A glutamate sits midway along a helix of the target, the mRNA interferase RelE/StbE from Pasteurellaceae, with greasy side chains and two arginines for neighbours. The binder facing it is an antibody Fv, with VH and VL each numbered sequentially. Nothing here has been made or tested: all structures and binding effects are computed.

Target: MTYSLVLSSTFTKMFKRIDIRQGERILAFLLDNIDGCEDPRAHGKQLKGELRDKWSYRIGDYRVLASIDDGVVTVTATEVDHRKQVYKRR

Starting design: VH: EVQLVESGGGLVQPGGSLRLSCAASGFTVFYGSLHWVRQAPGKGLEWVGLIAPLRGIIIYDPKFQDRATISADNSKNTAYLQMNSLRAEDTAVYYCARLTSSPRPYWGQGTLVTVSS VL: DIQMTQSPSSLSASVGDRVTITCRASRDIDGDLNWYQQKPGKAPKVLIYYAGKLAEGVPSRFSGSGSGTDYTLTISSLQPEDFATYYCLQMWMLPATFGQGTKVEIK

Backbone model:
């Protein structure tokens, strides 16, 4: 049983702002490790608090947030951001 | 299993045009970036360009900018390279590939384009 | 554009030899360099990604190193199946560019 990757419209909007080089790394991770995988949780961390139904994947200085739906065997990437730049300047 | 299969090569007269196809299976072309790379007989590898459908980006090596068109059809999970104004020096094997900095890049087996002189 | 200069263009070696191939970039590429192996009539196959990381299924006799502008592929003990042409690729800046290749031949 393998999970399918889906990218949300919110993810896509945020992703388009990332430079091409880093974007290639992020997509490679998702396609190589998450799309078609048997255990999407092995590659990430469950978030805490209000976001405890979300999972986080780290690719360099970027973070991808996702929800995992075991019922339809789908991982939905919902957000991506640059952790270092966001926290350092804002 | 991921596969990339190029097709559409063949013999073309100078000044002609050709459209190459790259059919993907085992992953979705829309999410990935596909690169076109060529290799003339006995020569090295040369990057032609890429399409990143998710981003809406198409980028070419400047030497091909004015006569190459890269596109994708998401419903067919296929990317395309259209080459116009072909010359003898365009004779090459054309590959589509995922050229990511990752442990699992994928290359097609290539399709030969011969431009007769 | 970033130019990649590969050295040597060709070499002859015997089974068991240590082989070293270098790539120099015309500017800093921050380790965004892959090494590919290509045998006649075949598509290239990745050996090393991100300068020093070994791709899946690639034997440990292959290693990569380097930073900035200077990168090296090393084969610690050449095997019969390693006679091929090797290319480096930078993707730090587009257009992506390959080195001109290094042909490794049987002595």
């Amino acid at each position: 049983m393998t999970y399918s990757l889906v990218l949300s419209s919110t993810f896509t909007k945020m992703f388009k702002r990332i430079d091409i080089r880093q974007g290639e790394r992020i997509l490679a991770f998702l396609l190589d490790n998450i799309d078609g995988c048997e255990d999407p949780r092995a590659h990430g961390k469950q978030l805490k608090g209000e976001l405890r139904d979300k999972w986080s994947y780290r690719i360099g200085d970027y973070r991808v947030l996702a929800s995992i739906d075991d019922g339809v065997v789908t991982v939905t990437a919902t957000e991506v951001d640059h952790r270092k730049q966001v926290y350092k300047r804002r | 299993e991921v596969q990339l299969v190029e097709s559409g090569g063949g013999l073309v007269q100078p000044g002609g045009s050709l459209r190459l196809s790259c059919a993907a299976s085992g992953f979705t072309v829309f999410y990935g970036s596909l690169h076109w790379v060529r290799q003339a007989p006995g020569k090295g590898l040369e990057w032609v360009g890429l399409i990143a459908p998710l981003r809406g980006i198409i980028i070419y090596d400047p030497k091909f900018q004015d006569r190459a068109t890269i596109s994708a059809d998401n419903s067919k999970n296929t990317a395309y390279l259209q080459m116009n104004s072909l010359r003898a020096e365009d004779t090459a094997v054309y590959y589509c590939a995922r050229l990511t900095s990752s442990p699992r890049p994928y290359w097609g087996q290539g399709t030969l384009v011969t431009v007769s002189s | 554009d970033i130019q990649m200069t590969q050295s040597p263009s060709s070499l002859s070696a015997s089974v068991g030899d240590r082989v070293t191939i270098t790539c120099r970039a015309s500017r800093d590429i921050d380790g965004d360099l892959n090494w590919y192996q290509q045998k006649p009539g075949k598509a290239p196959k990745v050996l090393i990604y991100y300068a020093g990381k070994l791709a899946e299924g690639v034997p440990s006799r292959f290693s990569g190193s380097g930073s900035g502008t200077d990168y090296t592929l090393t084969i610690s003990s050449l095997q019969p199946e390693d006679f091929a042409t090797y290319y480096c690729l930078q993707m730090w800046m587009l257009p992506a560019t390959f080195g001109q290749g290094t042909k490794v031949e049987i002595k």

The glutamate is target Glu24. Each mutant is built on the reference, the best design so far, and compared with it. The starting design is the first reference.

## Mutant 1: VH 101

Does VH Ser101Ala retain less affinity than the reference?

Prediction: No, it retains about the same. Neither side chain makes a steady target contact from this CDR-H3 position, so the hydroxyl seems dispensable. VL Leu94 loses its packing on target Ile20 without evident cost. The reference stands.

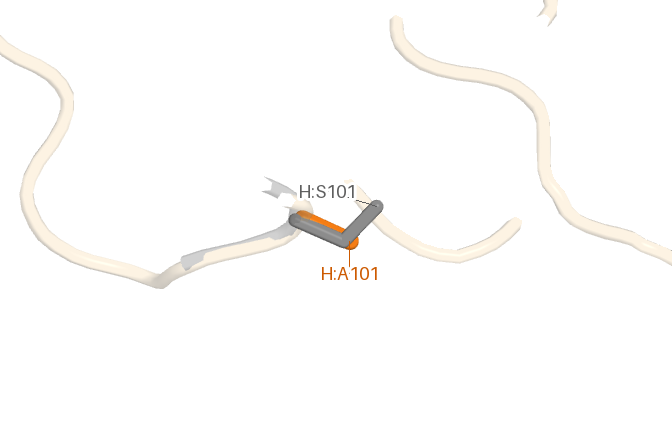
VH Ser101Ala has no target residue near enough to draw; close-ups show old side chains in gray, new ones in orange and target residues in blue. The close-ups each come from a single predicted structure, whose polar contacts are dashed; the text counts only contacts that most of the models share.

## Mutant 2: VH 31

How does VH Tyr31Ser stack up against the reference on binding?

Prediction: Behind it. In CDR-H1, the tyrosine packs against Leu7 on a target strand. With serine, the complex cannot be modelled confidently, plausibly because so small a side chain leaves that greasy surface uncovered. Tyrosine stays.

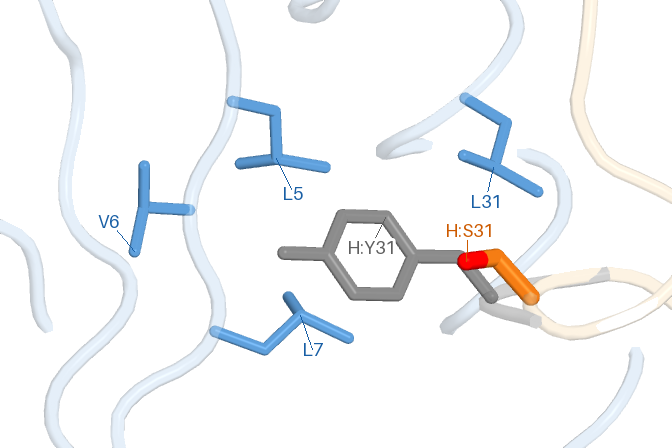
VH Tyr31Ser with target Leu5, Val6, Leu7 and Leu31.

## Mutant 3: VH 31, 33, 55 and VL 94

Is affinity lost or gained with VH Tyr31Phe, Ser33Asp and Arg55Tyr plus VL Leu94Lys?

Prediction: It is lost, and the set is dropped. In the reference, VH Tyr31 touches target Leu7, VH Ser33 hydrogen-bonds to target Glu24, and VH Arg55 and VL Leu94 both meet target Ile20. The mutant's placement is uncertain. An aspartate could repel Glu24, but no single change can be blamed.

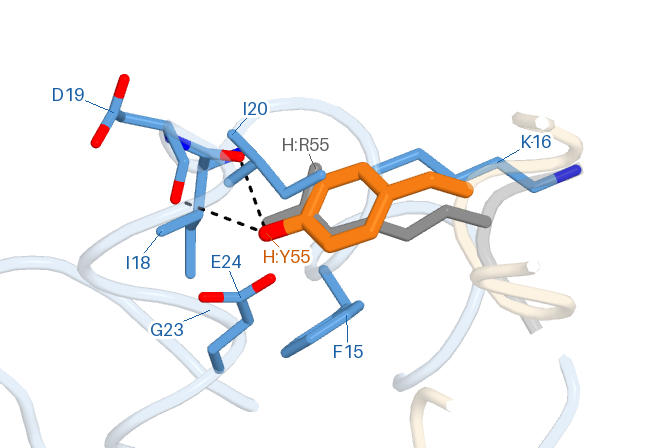
VH Arg55Tyr with target Phe15, Ile18, Asp19 and Ile20.

## Mutant 4: VH 104

Does VH Arg104Tyr hold the target less tightly than the reference?

Prediction: Yes, less tightly. This CDR-H3 arginine only grazes target Asp32, yet the tyrosine version has no reliable binding geometry. So light a contact explains little, though positive charge near the aspartate may help. Arginine stays.

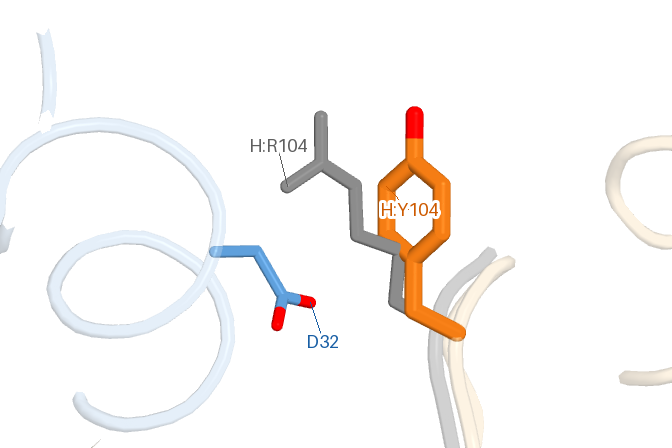
VH Arg104Tyr with target Asp32.

## Mutant 5: VL 92

Where does VL Trp92Asp stand against the reference?

Prediction: Roughly level. The CDR-L3 tryptophan lies against target Arg21, whereas aspartate forms a salt bridge with it, and VL Leu94 slips off target Ile20. Arginine can partner either a ring or a carboxylate, and the trade appears even. The reference is unchanged.

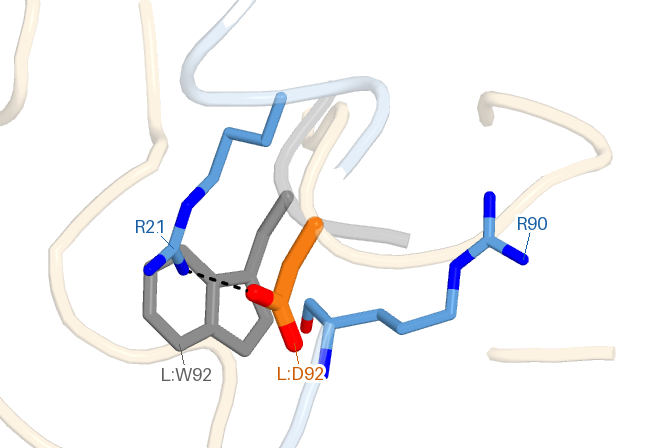
VL Trp92Asp with target Arg21 and Arg90.

## Mutant 6: VH 101, 103 and VL 93, 96

Do VH Ser101Ala and Pro103Gly, with VL Met93Ser and Ala96Ser, lose or gain affinity?

Prediction: They gain affinity, and all four enter the new reference. VH Pro103 only brushes target Asp32, and none of the new residues touches the target steadily, so contacts do not explain the gain. CDR-H3 and CDR-L3 may settle differently. Ser101Ala alone is neutral, and the others cannot be credited separately.

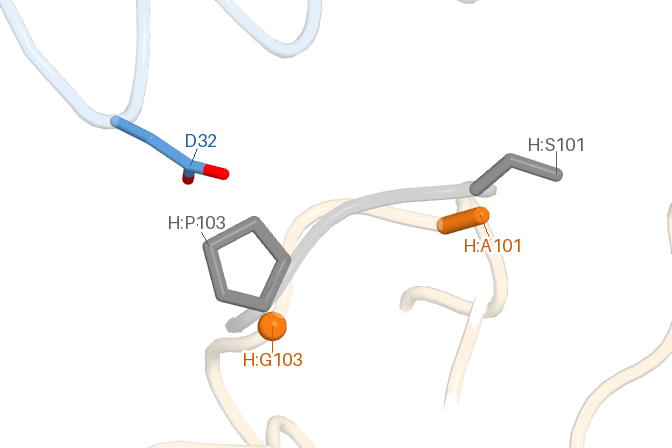
VH Ser101Ala and Pro103Gly with target Asp32.

## Mutant 7: VH 55

Does VH Arg55Lys retain less affinity than the reference?

Prediction: Yes, it retains less. From CDR-H2, arginine rests on target Phe15 and Ile20 and hydrogen-bonds to the backbone of Ile18 and Asp19. Lysine keeps the charge but yields no dependable model. In this setting its shorter reach may fit that backbone less well. The reference stands.

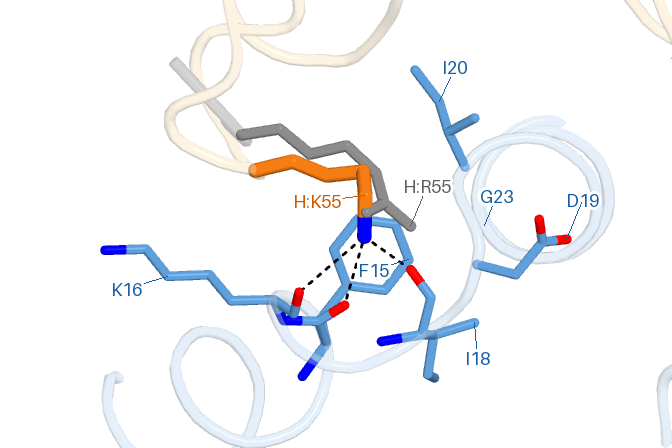
VH Arg55Lys with target Phe15, Ile18, Asp19 and Ile20.

## Mutant 8: VH 27

How does VH Phe27Tyr compare with the reference on binding?

Prediction: About level. The CDR-H1 phenylalanine skims target Asp35, while tyrosine packs against target Leu31. Either ring seems to suit this edge of the site, and the change is not kept.

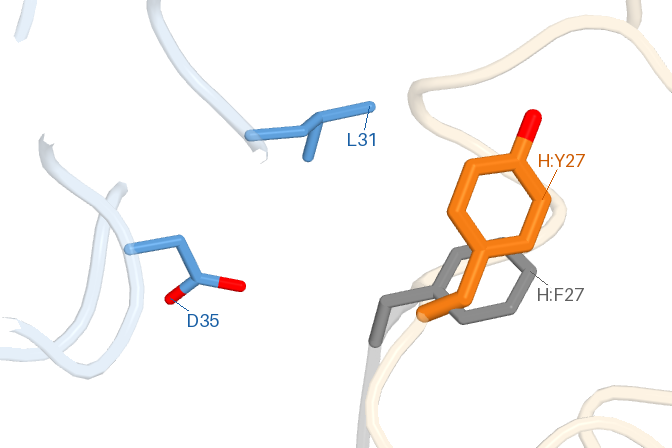
VH Phe27Tyr with target Leu31 and Asp35.

## Mutant 9: VH 33, 52, 55 and VL 50

What happens to affinity with VH Ser33Asn, Ala52His and Arg55Tyr plus VL Tyr50Asp?

Prediction: It falls, and none is kept. In the reference, VH Ser33 hydrogen-bonds to target Glu24, VH Ala52 just reaches it, and VH Arg55 holds the backbone around target Ile18. VL Tyr50, in CDR-L2, both packs on and hydrogen-bonds to target Arg25. The mutant has no trustworthy arrangement, and any of these disruptions could be responsible.

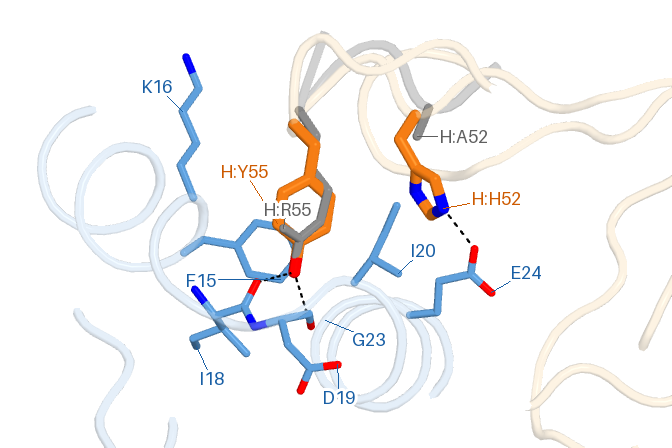
VH Arg55Tyr and Ala52His with target Phe15, Ile20 and Glu24.

## Mutant 10: VL 94

Is VL Leu94Arg a weaker binder than the reference?

Prediction: No, it is about the same. The CDR-L3 leucine now hardly meets target Ile20, whereas arginine forms a salt bridge with target Glu24. VH Phe27 and Ser33 gain packing on target Leu31 and Glu24, respectively. However, VH Leu54 leaves target Leu7, and the VL Trp92 backbone loses its hydrogen bond to target Arg21. These shifts may cancel. Leucine stays.

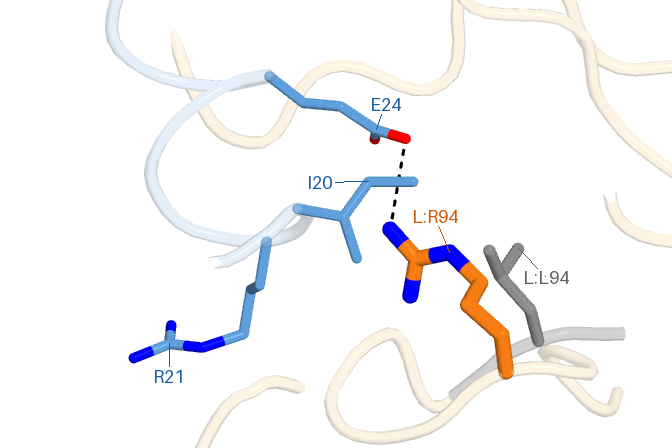
VL Leu94Arg with target Ile20, Arg21 and Glu24.

## Mutant 11: VH 98

How does VH Arg98His measure up to the reference?

Prediction: Far behind it. This CDR-H3 arginine packs against target Leu31 and forms a salt bridge with target Asp32. Histidine, shorter and mostly uncharged, probably cannot do both jobs, and the complex becomes uncertain. Arginine stays.

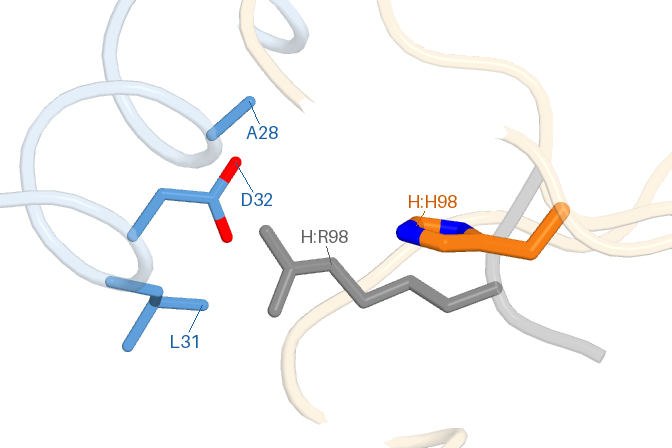
VH Arg98His with target Ala28, Leu31 and Asp32.

## Mutant 12: VH 32, 55, 106 and VL 50

Do VH Gly32Pro, Arg55Lys and Tyr106Ile, with VL Tyr50Ser, lose or gain affinity?

Prediction: They lose affinity and are dropped. VH Gly32 and Tyr106 lightly touch target Leu31 and Asp32, respectively, while VH Arg55 and VL Tyr50 make the contacts already described. No convincing complex emerges. Lysine alone hurts this reference, but a stiffened CDR-H1 or the missing ring over target Arg25 could also contribute.

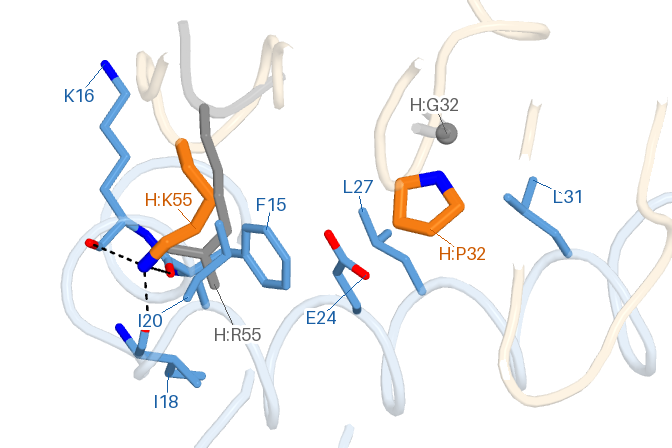
VH Arg55Lys and Gly32Pro with target Phe15, Ile20 and Leu31.

## Mutant 13: VH 55

Does VH Arg55Ala keep less affinity than the reference?

Prediction: Yes, it keeps less, and the binder's position is unresolved. A methyl group presumably cannot span target Phe15 and Ile20, and it cannot replace the arginine's hydrogen bonds to the target backbone. The reference stands.

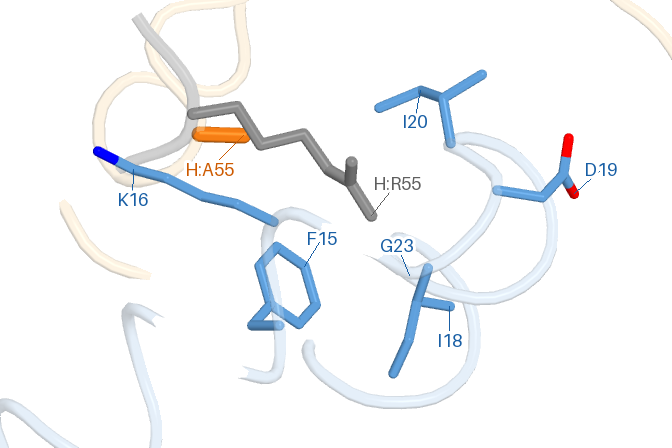
VH Arg55Ala with target Phe15, Ile18, Asp19 and Ile20.

## Mutant 14: VH 52

How does VH Ala52Ile stack up against the reference?

Prediction: Far ahead, and it becomes the reference. Alanine in CDR-H2 scarcely reaches target Glu24, whereas isoleucine packs against it. VH Ser33 gains packing on Glu24, VH His35 hydrogen-bonds to it, and VH Phe27 settles on target Leu31. Isoleucine likely fills a gap along the glutamate's carbon chain while polar neighbours satisfy its tip.

The gain comes despite lost hydrogen bonds from VH Arg55 and Arg104 to the backbone of target Asp19 and Asp32, respectively, and between the VL Trp92 backbone and target Arg21.

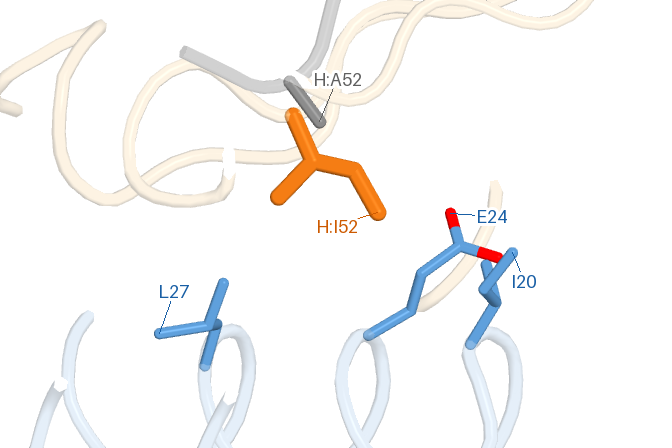
VH Ala52Ile with target Ile20, Glu24 and Leu27.

## Mutant 15: VH 55

On this reference, does VH Arg55Lys lose or gain affinity?

Prediction: It gains affinity and is kept. Arginine here packs on target Phe15 and Lys16 and hydrogen-bonds to the backbone of Lys16 and Ile18. Lysine preserves those bonds and packs on Phe15 and Ile20, although VH Ile57 loses touch with Ile20. Only VH Ile52 separates this from mutant 7, so it may seat CDR-H2 where the shorter side chain fits better.

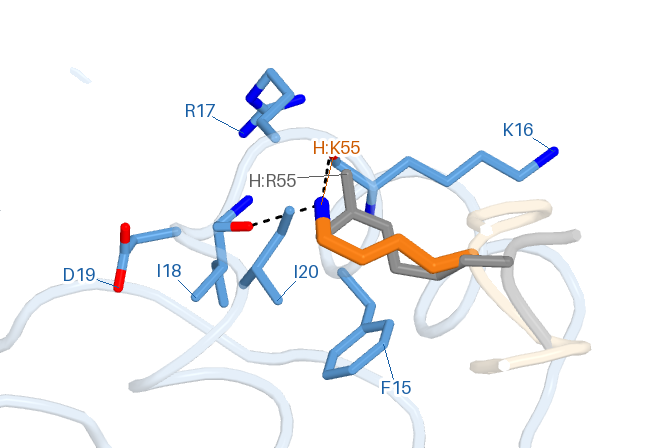
VH Arg55Lys with target Phe15, Lys16, Ile18 and Ile20.

## What this target wants

Mutant 15 is the best design, with a confidently modelled interface and far better predicted binding than the start. It carries VH Ala52Ile, Arg55Lys, Ser101Ala and Pro103Gly, and VL Met93Ser and Ala96Ser.

Final design: VH: EVQLVESGGGLVQPGGSLRLSCAASGFTVFYGSLHWVRQAPGKGLEWVGLIIPLKGIIIYDPKFQDRATISADNSKNTAYLQMNSLRAEDTAVYYCARLTASGRPYWGQGTLVTVSS VL: DIQMTQSPSSLSASVGDRVTITCRASRDIDGDLNWYQQKPGKAPKVLIYYAGKLAEGVPSRFSGSGSGTDYTLTISSLQPEDFATYYCLQMWSLPSTFGQGTKVEIK

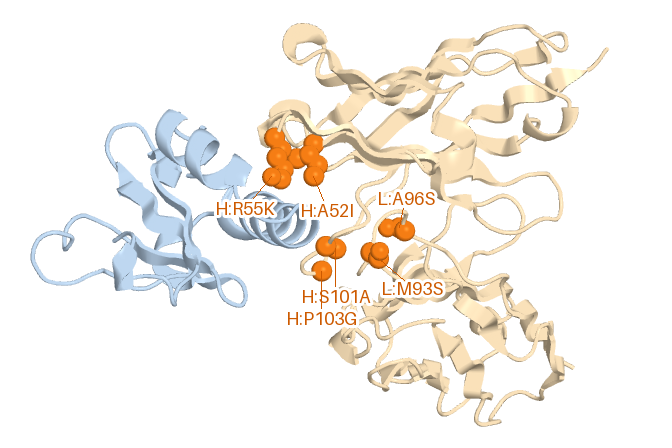
The whole final complex, with the target pale blue, the binder pale orange and side chains that differ from the start as orange spheres.

The predictions favor enclosing target Glu24, with isoleucine at VH 52 for packing and VH Ser33, His35 and Thr100 for hydrogen bonds. They favor arginine at VH 98 against target Leu31 and Asp32, and tyrosine at VH 31 over the strand bearing target Leu7. VH 55 suits a long, positive side chain that crosses target Phe15 and reaches backbone: arginine alongside VH Ala52, lysine alongside Ile52.

In the final model, VH Leu54 also covers target Phe11 and Phe15, VL Asp32 and Tyr50 hold target Arg25, and VL Ser96 and the CDR-L3 backbone hydrogen-bond to target Arg21. These roles are not tested individually.

The predictions argue against serine at VH 31, alanine at VH 55, tyrosine at VH 104 and especially histidine at VH 98. New salt bridges from VL 92 or 94 bring no computed gain, so this site appears to favor a close fit around Glu24 over extra charge pairs.